A helical minibinder against Lectin 1 from Celastraceae

A lone tryptophan, carried on a loop, stood out among the residues of the site on Lectin 1 from Celastraceae. The site also took in a loop rich in histidine and proline, and strands bearing both nonpolar side chains and lysines.

Target sequence: MASTIIATGPTYRVYCRAAPNYNMTVGKGVAFLAPIDETNELQYWYKDDTYSYIKDEAGLPAFSLVNKATGLTLKHSNHHPVPVKLVTYNPNVVDESVLWSQADDRGDGYSAIRSLTNPASHLEAAPLNDWSYNGAIIMGGVWIDAYNQQWKIEPHTG

Starting minibinder, 81 residues: QNFDEEFGNLPPEFWRELYEKYPDLFEDLVDEIDEADSKGESFSKKDFKKLEKKHGVDIKKMYKKFLKKYEKKLKKHLKKQ

Predicted structure:
Amino acid sequence: MASTIIATGPTYRVYCRAAPNYNMTVGKGVAFLAPIDETNELQYWYKDDTYSYIKDEAGLPAFSLVNKATGLTLKHSNHHPVPVKLVTYNPNVVDESVLWSQADDRGDGYSAIRSLTNPASHLEAAPLNDWSYNGAIIMGGVWIDAYNQQWKIEPHTG
Amino acid sequence: QNFDEEFGNLPPEFWRELYEKYPDLFEDLVDEIDEADSKGESFSKKDFKKLEKKHGVDIKKMYKKFLKKYEKKLKKHLKKQ
Repeated sequence: MASTIIATGPTYRVYCRAAPNYNMTVGKGVAFLAPIDETNELQYWYKDDTYSYIKDEAGLPAFSLVNKATGLTLKHSNHHPVPVKLVTYNPNVVDESVLWSQADDRGDGYSAIRSLTNPASHLEAAPLNDWSYNGAIIMGGVWIDAYNQQWKIEPHTG
Repeated sequence: QNFDEEFGNLPPEFWRELYEKYPDLFEDLVDEIDEADSKGESFSKKDFKKLEKKHGVDIKKMYKKFLKKYEKKLKKHLKKQ
């Protein structure tokens, strides 16, 4: 049945250093930042470590971020800067395009989240013209060490 | 410059404008770029025209208008520096 999607266990908020009061969420084919809403399961993510035996060039283990409410996961493109794509996660098939790694701590527990197969591509929250992060689209971007490219995957308190 | 070949380098503000104005087109465009990537191909001029026809949107004209606005905004910003 729908039993092949095995995203279970603890859930996380995903947020960047530029906007710690905003969570990564999903809507209509887009990943974006929205104000924290603890009641909104669209802001809840599993960190799936099924393929953690696959390592990036620095020896860091691969993972996927899987949205609890939708079962969609972040897929990177070889092209950047472009919005990350949301696709149905299938943990039974190795798909390196939905694999990421988290780099070393850049301070205060924040770090880059890099595409496993294109290490020049990093998760980035693209701010609006007025520097607002409400509705900021999640992109694959070139590393410039900016706070909107520095992320935490932090457990929801339980 | 060939607009079709520049598609993978569109500014985030243009992607935001597409999403705000034509969300279904935005999704199709992201999907088509991803599909081309999976085949080791570039998103082609024919693919682009197909999307324009499907959605009734002249994306090339929209992008040219965006570039004029973006250039004007950038010049105005640099004068303030």

In the starting model, binder helix 1 laid P12, W15, R16 and Y19 against largely nonpolar parts of the target. Helix 2 placed F26 and V30 on target P83, paired D31 with target K85 and D34 with target K75 and K85, and hydrogen-bonded to the histidine-bearing loop through D37. All structures and effects described here came from computation, and none was measured in an experiment. Each variant carried one binder mutation and was compared with the parent sequence, meaning the best design up to that point.

1. P12I, in helix 1, was predicted to be harmful. The proline had rested on target A126 and M139, whereas the isoleucine variant could not be placed reliably on the target. Since both residues are nonpolar, the compact ring of proline or its restraint on the backbone may have been what mattered.

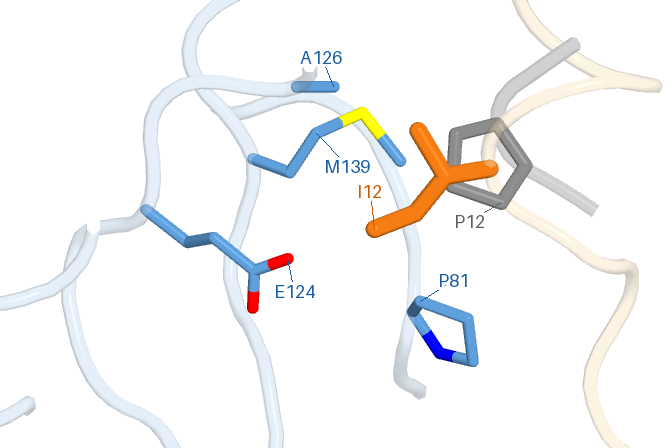
P12I with target P81, E124, A126 and M139, showing the old side chain in gray, the new one in orange and target residues in blue. Dashes in these pictures mark polar contacts in a single prediction; only those that persist from model to model count as bonds in the text.

2. With R16V, in helix 1, predicted affinity increased. The arginine had lain against target L128 and I137 and hydrogen-bonded to the backbone of target G135; valine gave up that bond and sat against target A126 and L128. Nearby, binder P12 exchanged target A126 for P81, W15 gained a hydrogen bond to the target P81 backbone, and Y19 reached target I137, although F26 left target V30. A compact nonpolar residue probably let the helix settle more favorably. The variant became the parent sequence.

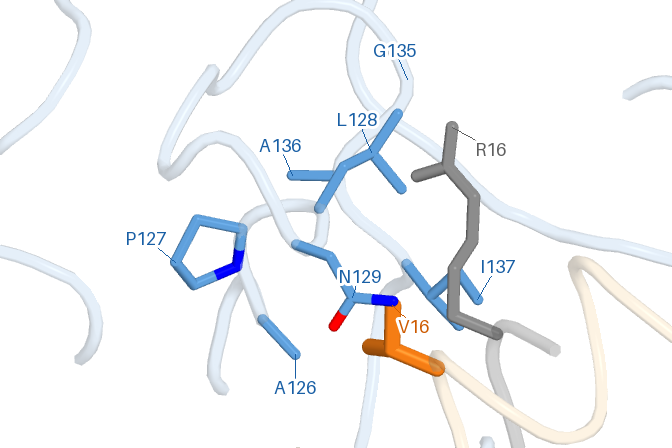
R16V with target A126, L128, G135 and I137.

3. V16L caused a large decrease in predicted affinity. Valine had fitted against target A126 and L128, but with leucine no dependable model of the complex emerged. Leucine is longer and branches farther from the backbone, so it may have crowded a spot that the flexible arginine had been able to bend past.

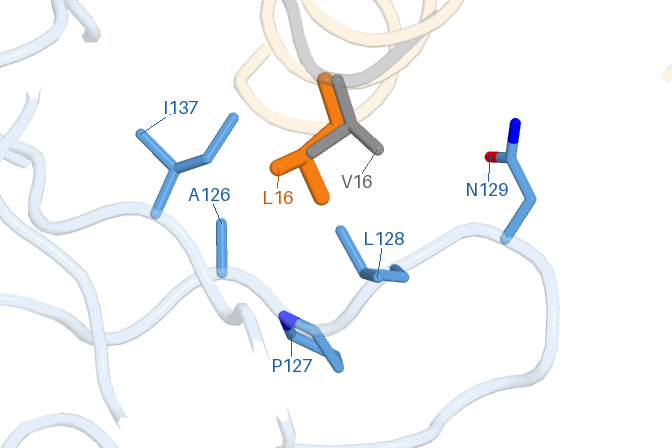
V16L, superimposed on the parent pose, with target A126, L128 and I137.

4. D31N, in helix 2, was predicted to be harmless. The salt bridge to target K85 gave way to a marginal contact from the neutral amide. That charge pair apparently contributed little, perhaps because binder D34 also engaged the same lysine. The parent sequence kept D31.

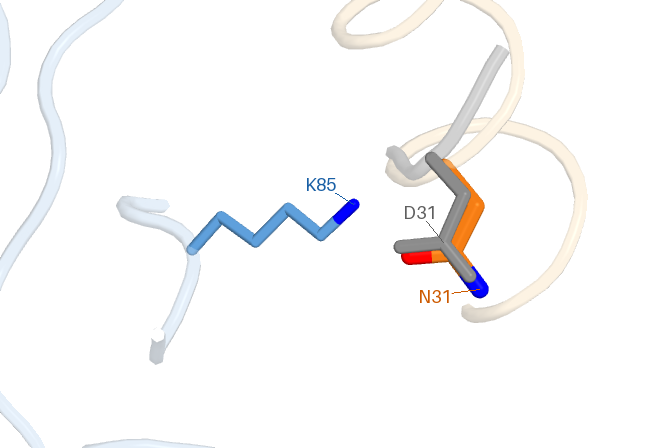
D31N beside target K85.

5. I33V, in helix 2, was predicted to be very harmful. Isoleucine had contacted target H79 and V82, and the variant had no trustworthy bound arrangement. Removing a methyl group may have loosened the fit against this loop in this parent sequence, though the contacts alone did not explain so large an effect.

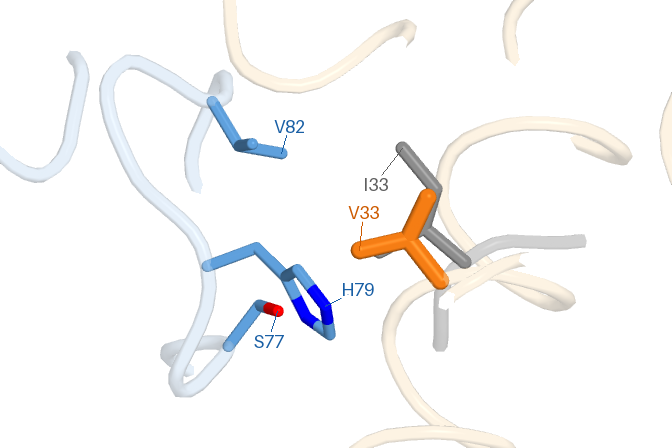
I33V with target S77, H79 and V82.

6. Predicted affinity decreased with I33Q. Glutamine only grazed target H79 and V82, where isoleucine had made firm contact, and the return of binder F26 to target V30 did not compensate. A flexible polar amide was presumably a poorer partner for the histidine ring and the valine methyl groups.

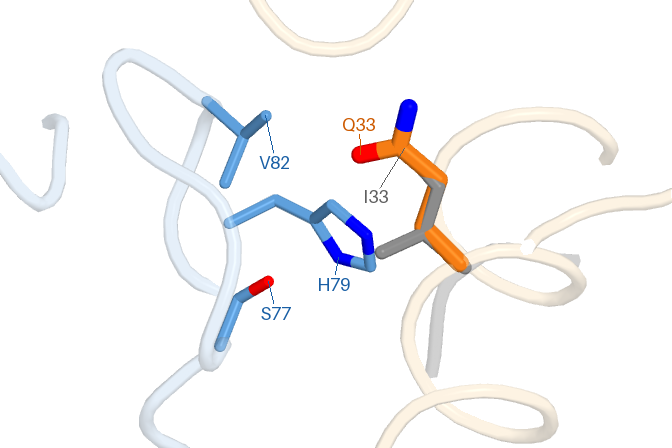
I33Q with target S77, H79 and V82.

7. E41K, in a binder loop, left predicted affinity essentially unchanged and was not retained. The glutamate had only brushed target H79, and lysine found no lasting partner. Although binder D37 lost its hydrogen bond to target S77, position 41 seemed too peripheral for its charge to matter.

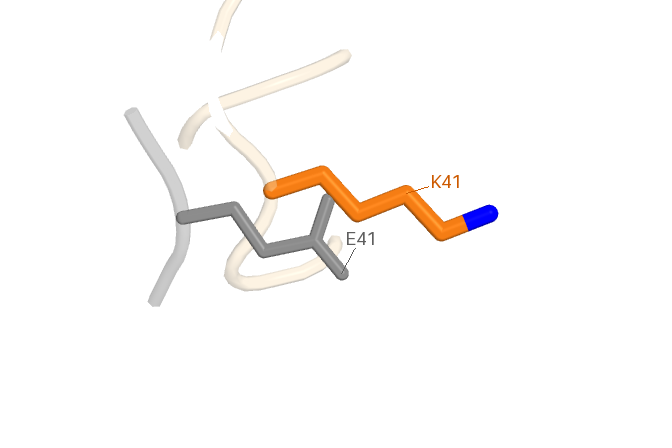
E41K, with no target residue near enough to be drawn.

8. For L10V, in the loop before helix 1, predicted affinity fell sharply. Leucine had made only a glancing contact with target P81, yet the variant could not be positioned with confidence. So slight a contact did not account for the loss; the leucine may instead have supported the binder's own fold.

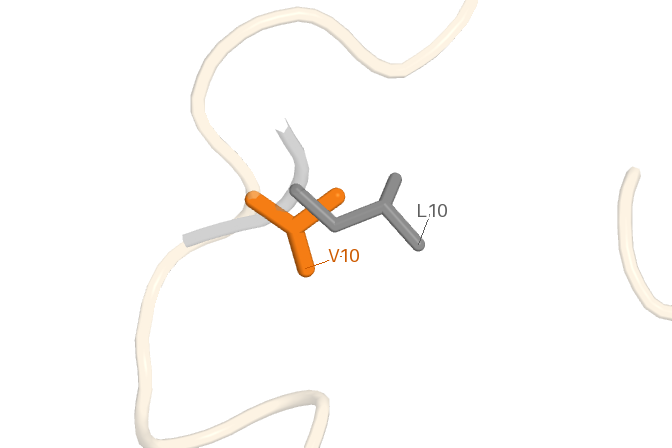
L10V, superimposed on the parent pose, with no target residue near enough to be drawn.

9. D37A, in helix 2, was predicted to be strongly harmful. The aspartate had hydrogen-bonded to target S77 and H79 and to the backbone of target N78. An alanine side chain can make none of these bonds, and the modelled binding mode became uncertain. The carboxylate probably served as an anchor for this polar stretch of the target loop.

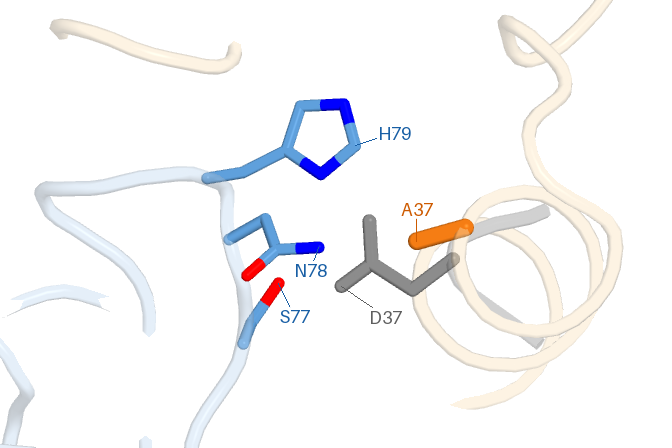
D37A, superimposed on the parent pose, with target S77, N78 and H79.

10. P12D lowered predicted affinity. Proline had lain against target P81 and M139, while aspartate contacted target A126 and M139 and brought its negative charge close to target E124. Binder F26 also shifted from target I137 to V30, and D37 lost its bond to target S77. Repulsion plausibly contributed, but the earlier result with isoleucine suggested that losing proline was itself costly.

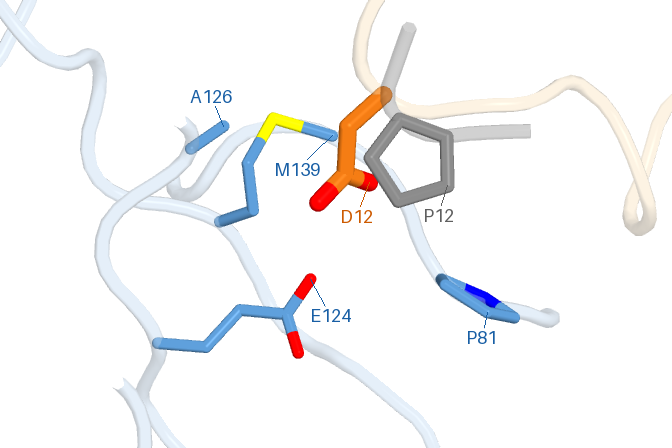
P12D with target P81, E124, A126 and M139.

11. The helix 2 mutation D34W was predicted to be harmful. Aspartate had formed salt bridges with target K75 and K85, and the tryptophan variant yielded no reliable complex. A bulky, uncharged ring was probably ill suited to a position facing these positive side chains.

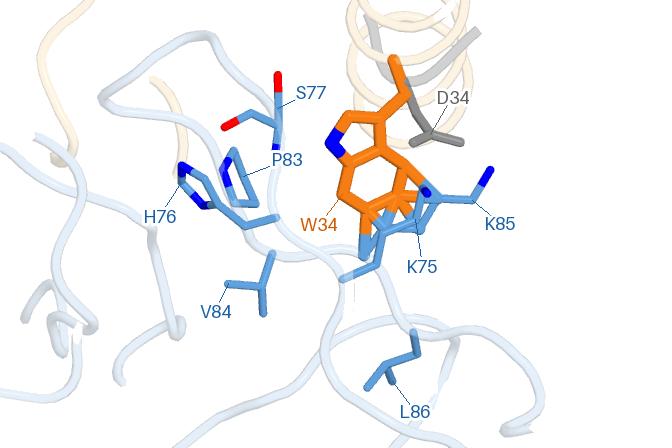
D34W with target K75, K85 and neighboring residues.

12. E20Q, in helix 1, was predicted to be helpful. Glutamate had hydrogen-bonded to target N129, whereas glutamine merely skimmed target L128. The new contacts lay in binder helix 4, where K73 met target N129 and H77 met the target tryptophan, W131. Removing a negative charge may have eased the approach to this loop, which also carries the acidic target D130. The mutation was carried forward.

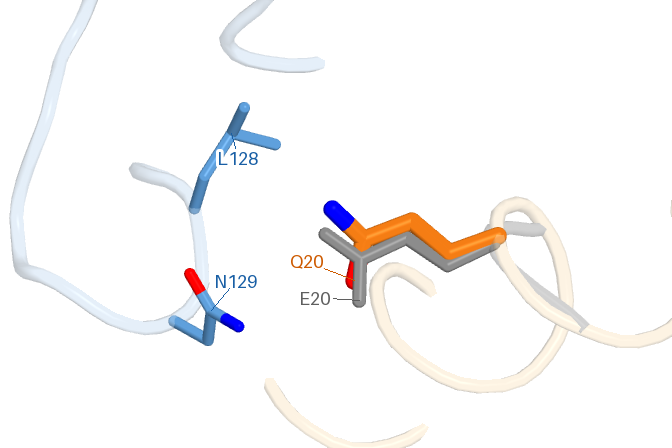
E20Q with target L128 and N129.

13. V16A decreased predicted affinity greatly. Valine had been seated on target A126 and L128, but alanine scarcely reached target L128 and I137. Binder P12 and W15 lost their interactions with target P81, and D37 leaned onto target H79 while losing its bond to target S77. Together with the arginine and leucine results, this pointed to a narrow size preference at position 16.

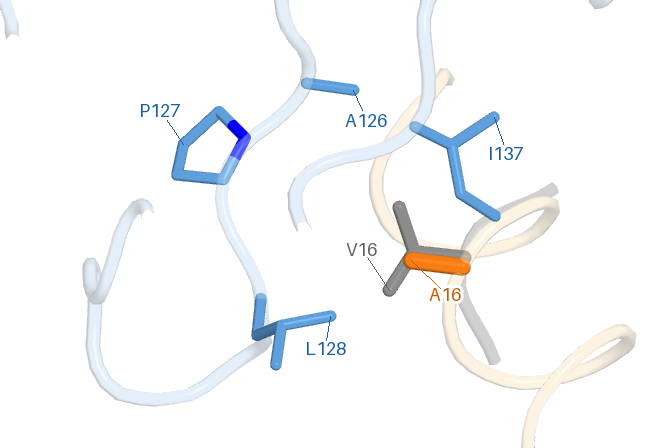
V16A with target A126, P127, L128 and I137.

14. Predicted affinity increased with E27F, in helix 2. The glutamate had lacked a steady partner, while phenylalanine lay across target G29 and V30. Binder F26 also regained target V30, though K73 parted from target N129. Glycine leaves its backbone accessible to a flat ring, and covering it along with the adjacent valine probably extended the nonpolar interface. This variant became the parent sequence.

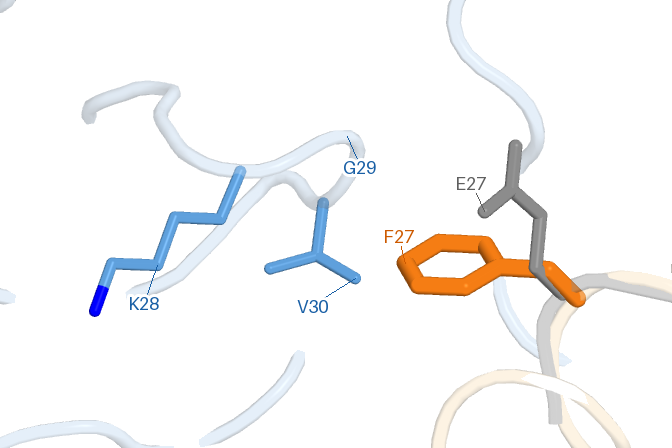
E27F with target K28, G29 and V30.

15. E17H, in helix 1, was predicted to be helpful and joined the parent sequence. Both glutamate and histidine made only faint contact with target N129, so the local contacts offered no explanation. Elsewhere, binder F43 came to rest on target H79 and hydrogen-bonded to it through its own backbone, and binder Y70 formed a hydrogen bond to target W131. The benefit may therefore have been indirect.

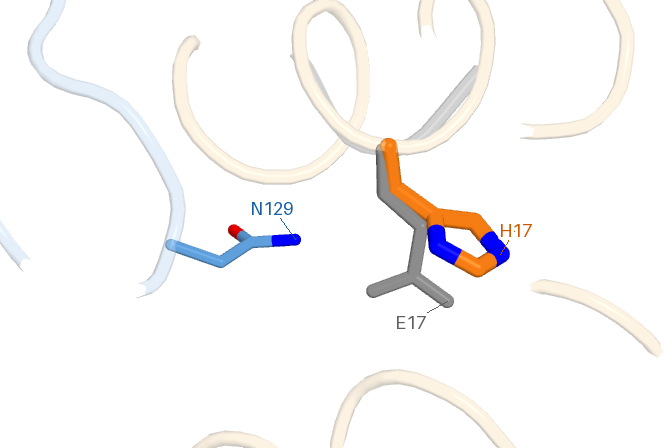
E17H beside target N129.

16. I33V, repeated in the updated parent sequence, was predicted to be harmless. Valine kept the contact with target H79 but lost that with target V82. Contacts acquired since variant 5 may have made the interface less dependent on this side chain, an example of how the cost of a mutation can vary with its background. The parent sequence retained I33.

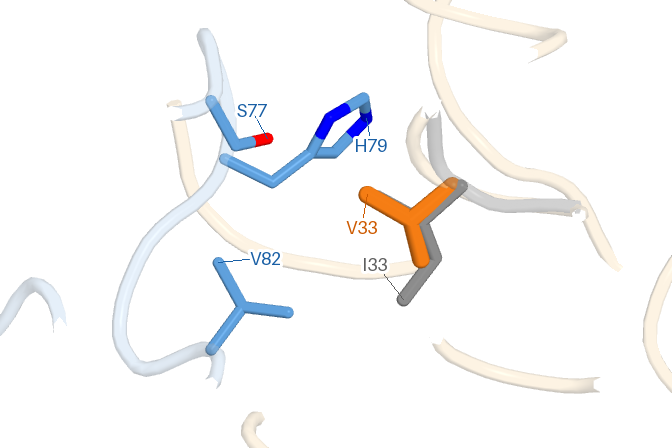
I33V with target S77, H79 and V82.

17. F26L, in helix 2, brought a steep decrease in predicted affinity. Phenylalanine had spanned target V30 and P83, whereas leucine reached only P83. Binder F27 slipped from target V30 toward K28, I33 lost target V82, and F43 lost its backbone bond to target H79, which gained a bond from binder D4. The aromatic ring seemed to hold much of the interface in register.

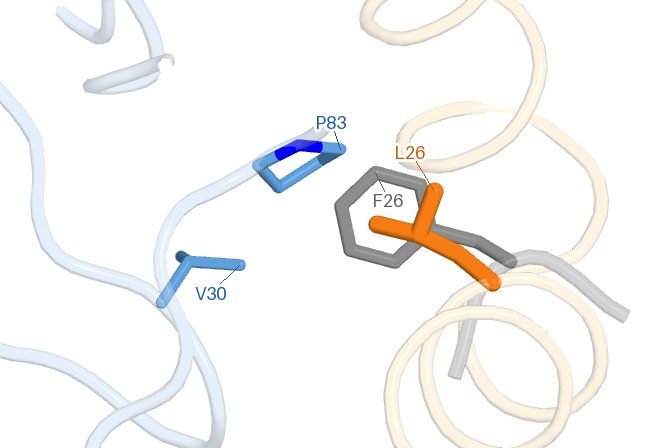
F26L with target V30 and P83.

18. D31Q made no appreciable difference to predicted affinity and was not adopted. A hydrogen bond to target K85 replaced the salt bridge. As with asparagine, a neutral polar side chain appeared sufficient here.

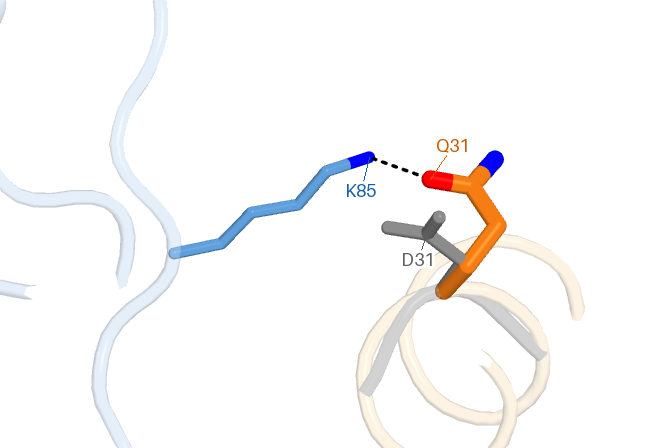
D31Q beside target K85.

The best design overall was variant 15, which combined R16V, E17H, E20Q and E27F. Its predicted affinity was far higher than that of the starting design, and its interface was modelled with confidence.

Final sequence: QNFDEEFGNLPPEFWVHLYQKYPDLFFDLVDEIDEADSKGESFSKKDFKKLEKKHGVDIKKMYKKFLKKYEKKLKKHLKKQ

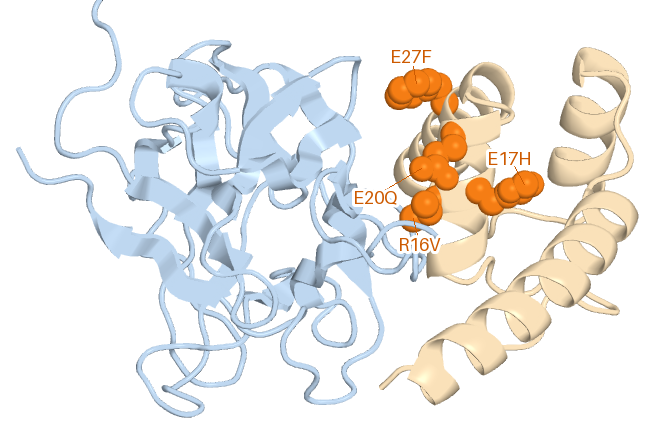
The whole final complex, with the target in pale blue, the binder in pale orange and the side chains that differ from the start as orange spheres.

The predictions favored a binder with a closely fitted nonpolar center. In helix 1, this meant proline at position 12 against target P81 and M139, and valine at 16 against target L128. In helix 2, it meant phenylalanine at 26 spanning target V30 and P83, another at 27 over target G29 and V30, and isoleucine at 33 against target H79 and V82, with valine tolerated only in the later background. Binder W15, Y19 and V30 completed this surface, while Y70, K73, L74 and H77 of helix 4 gathered around target W131, although none of these was varied.

Among the polar binder positions, the predictions favored aspartate at 34 for target K75 and K85, and aspartate at 37 for target S77, N78 and H79. Histidine at 17 and glutamine at 20 were preferred to glutamates near the target's tryptophan loop, whereas positions 31 and 41 tolerated the polar replacements tried. The binder changes to avoid were replacing P12, making residue 16 larger or smaller than valine, shortening L10, removing the ring of F26, placing a polar side chain at 33, and giving up the carboxylate of D34 or D37.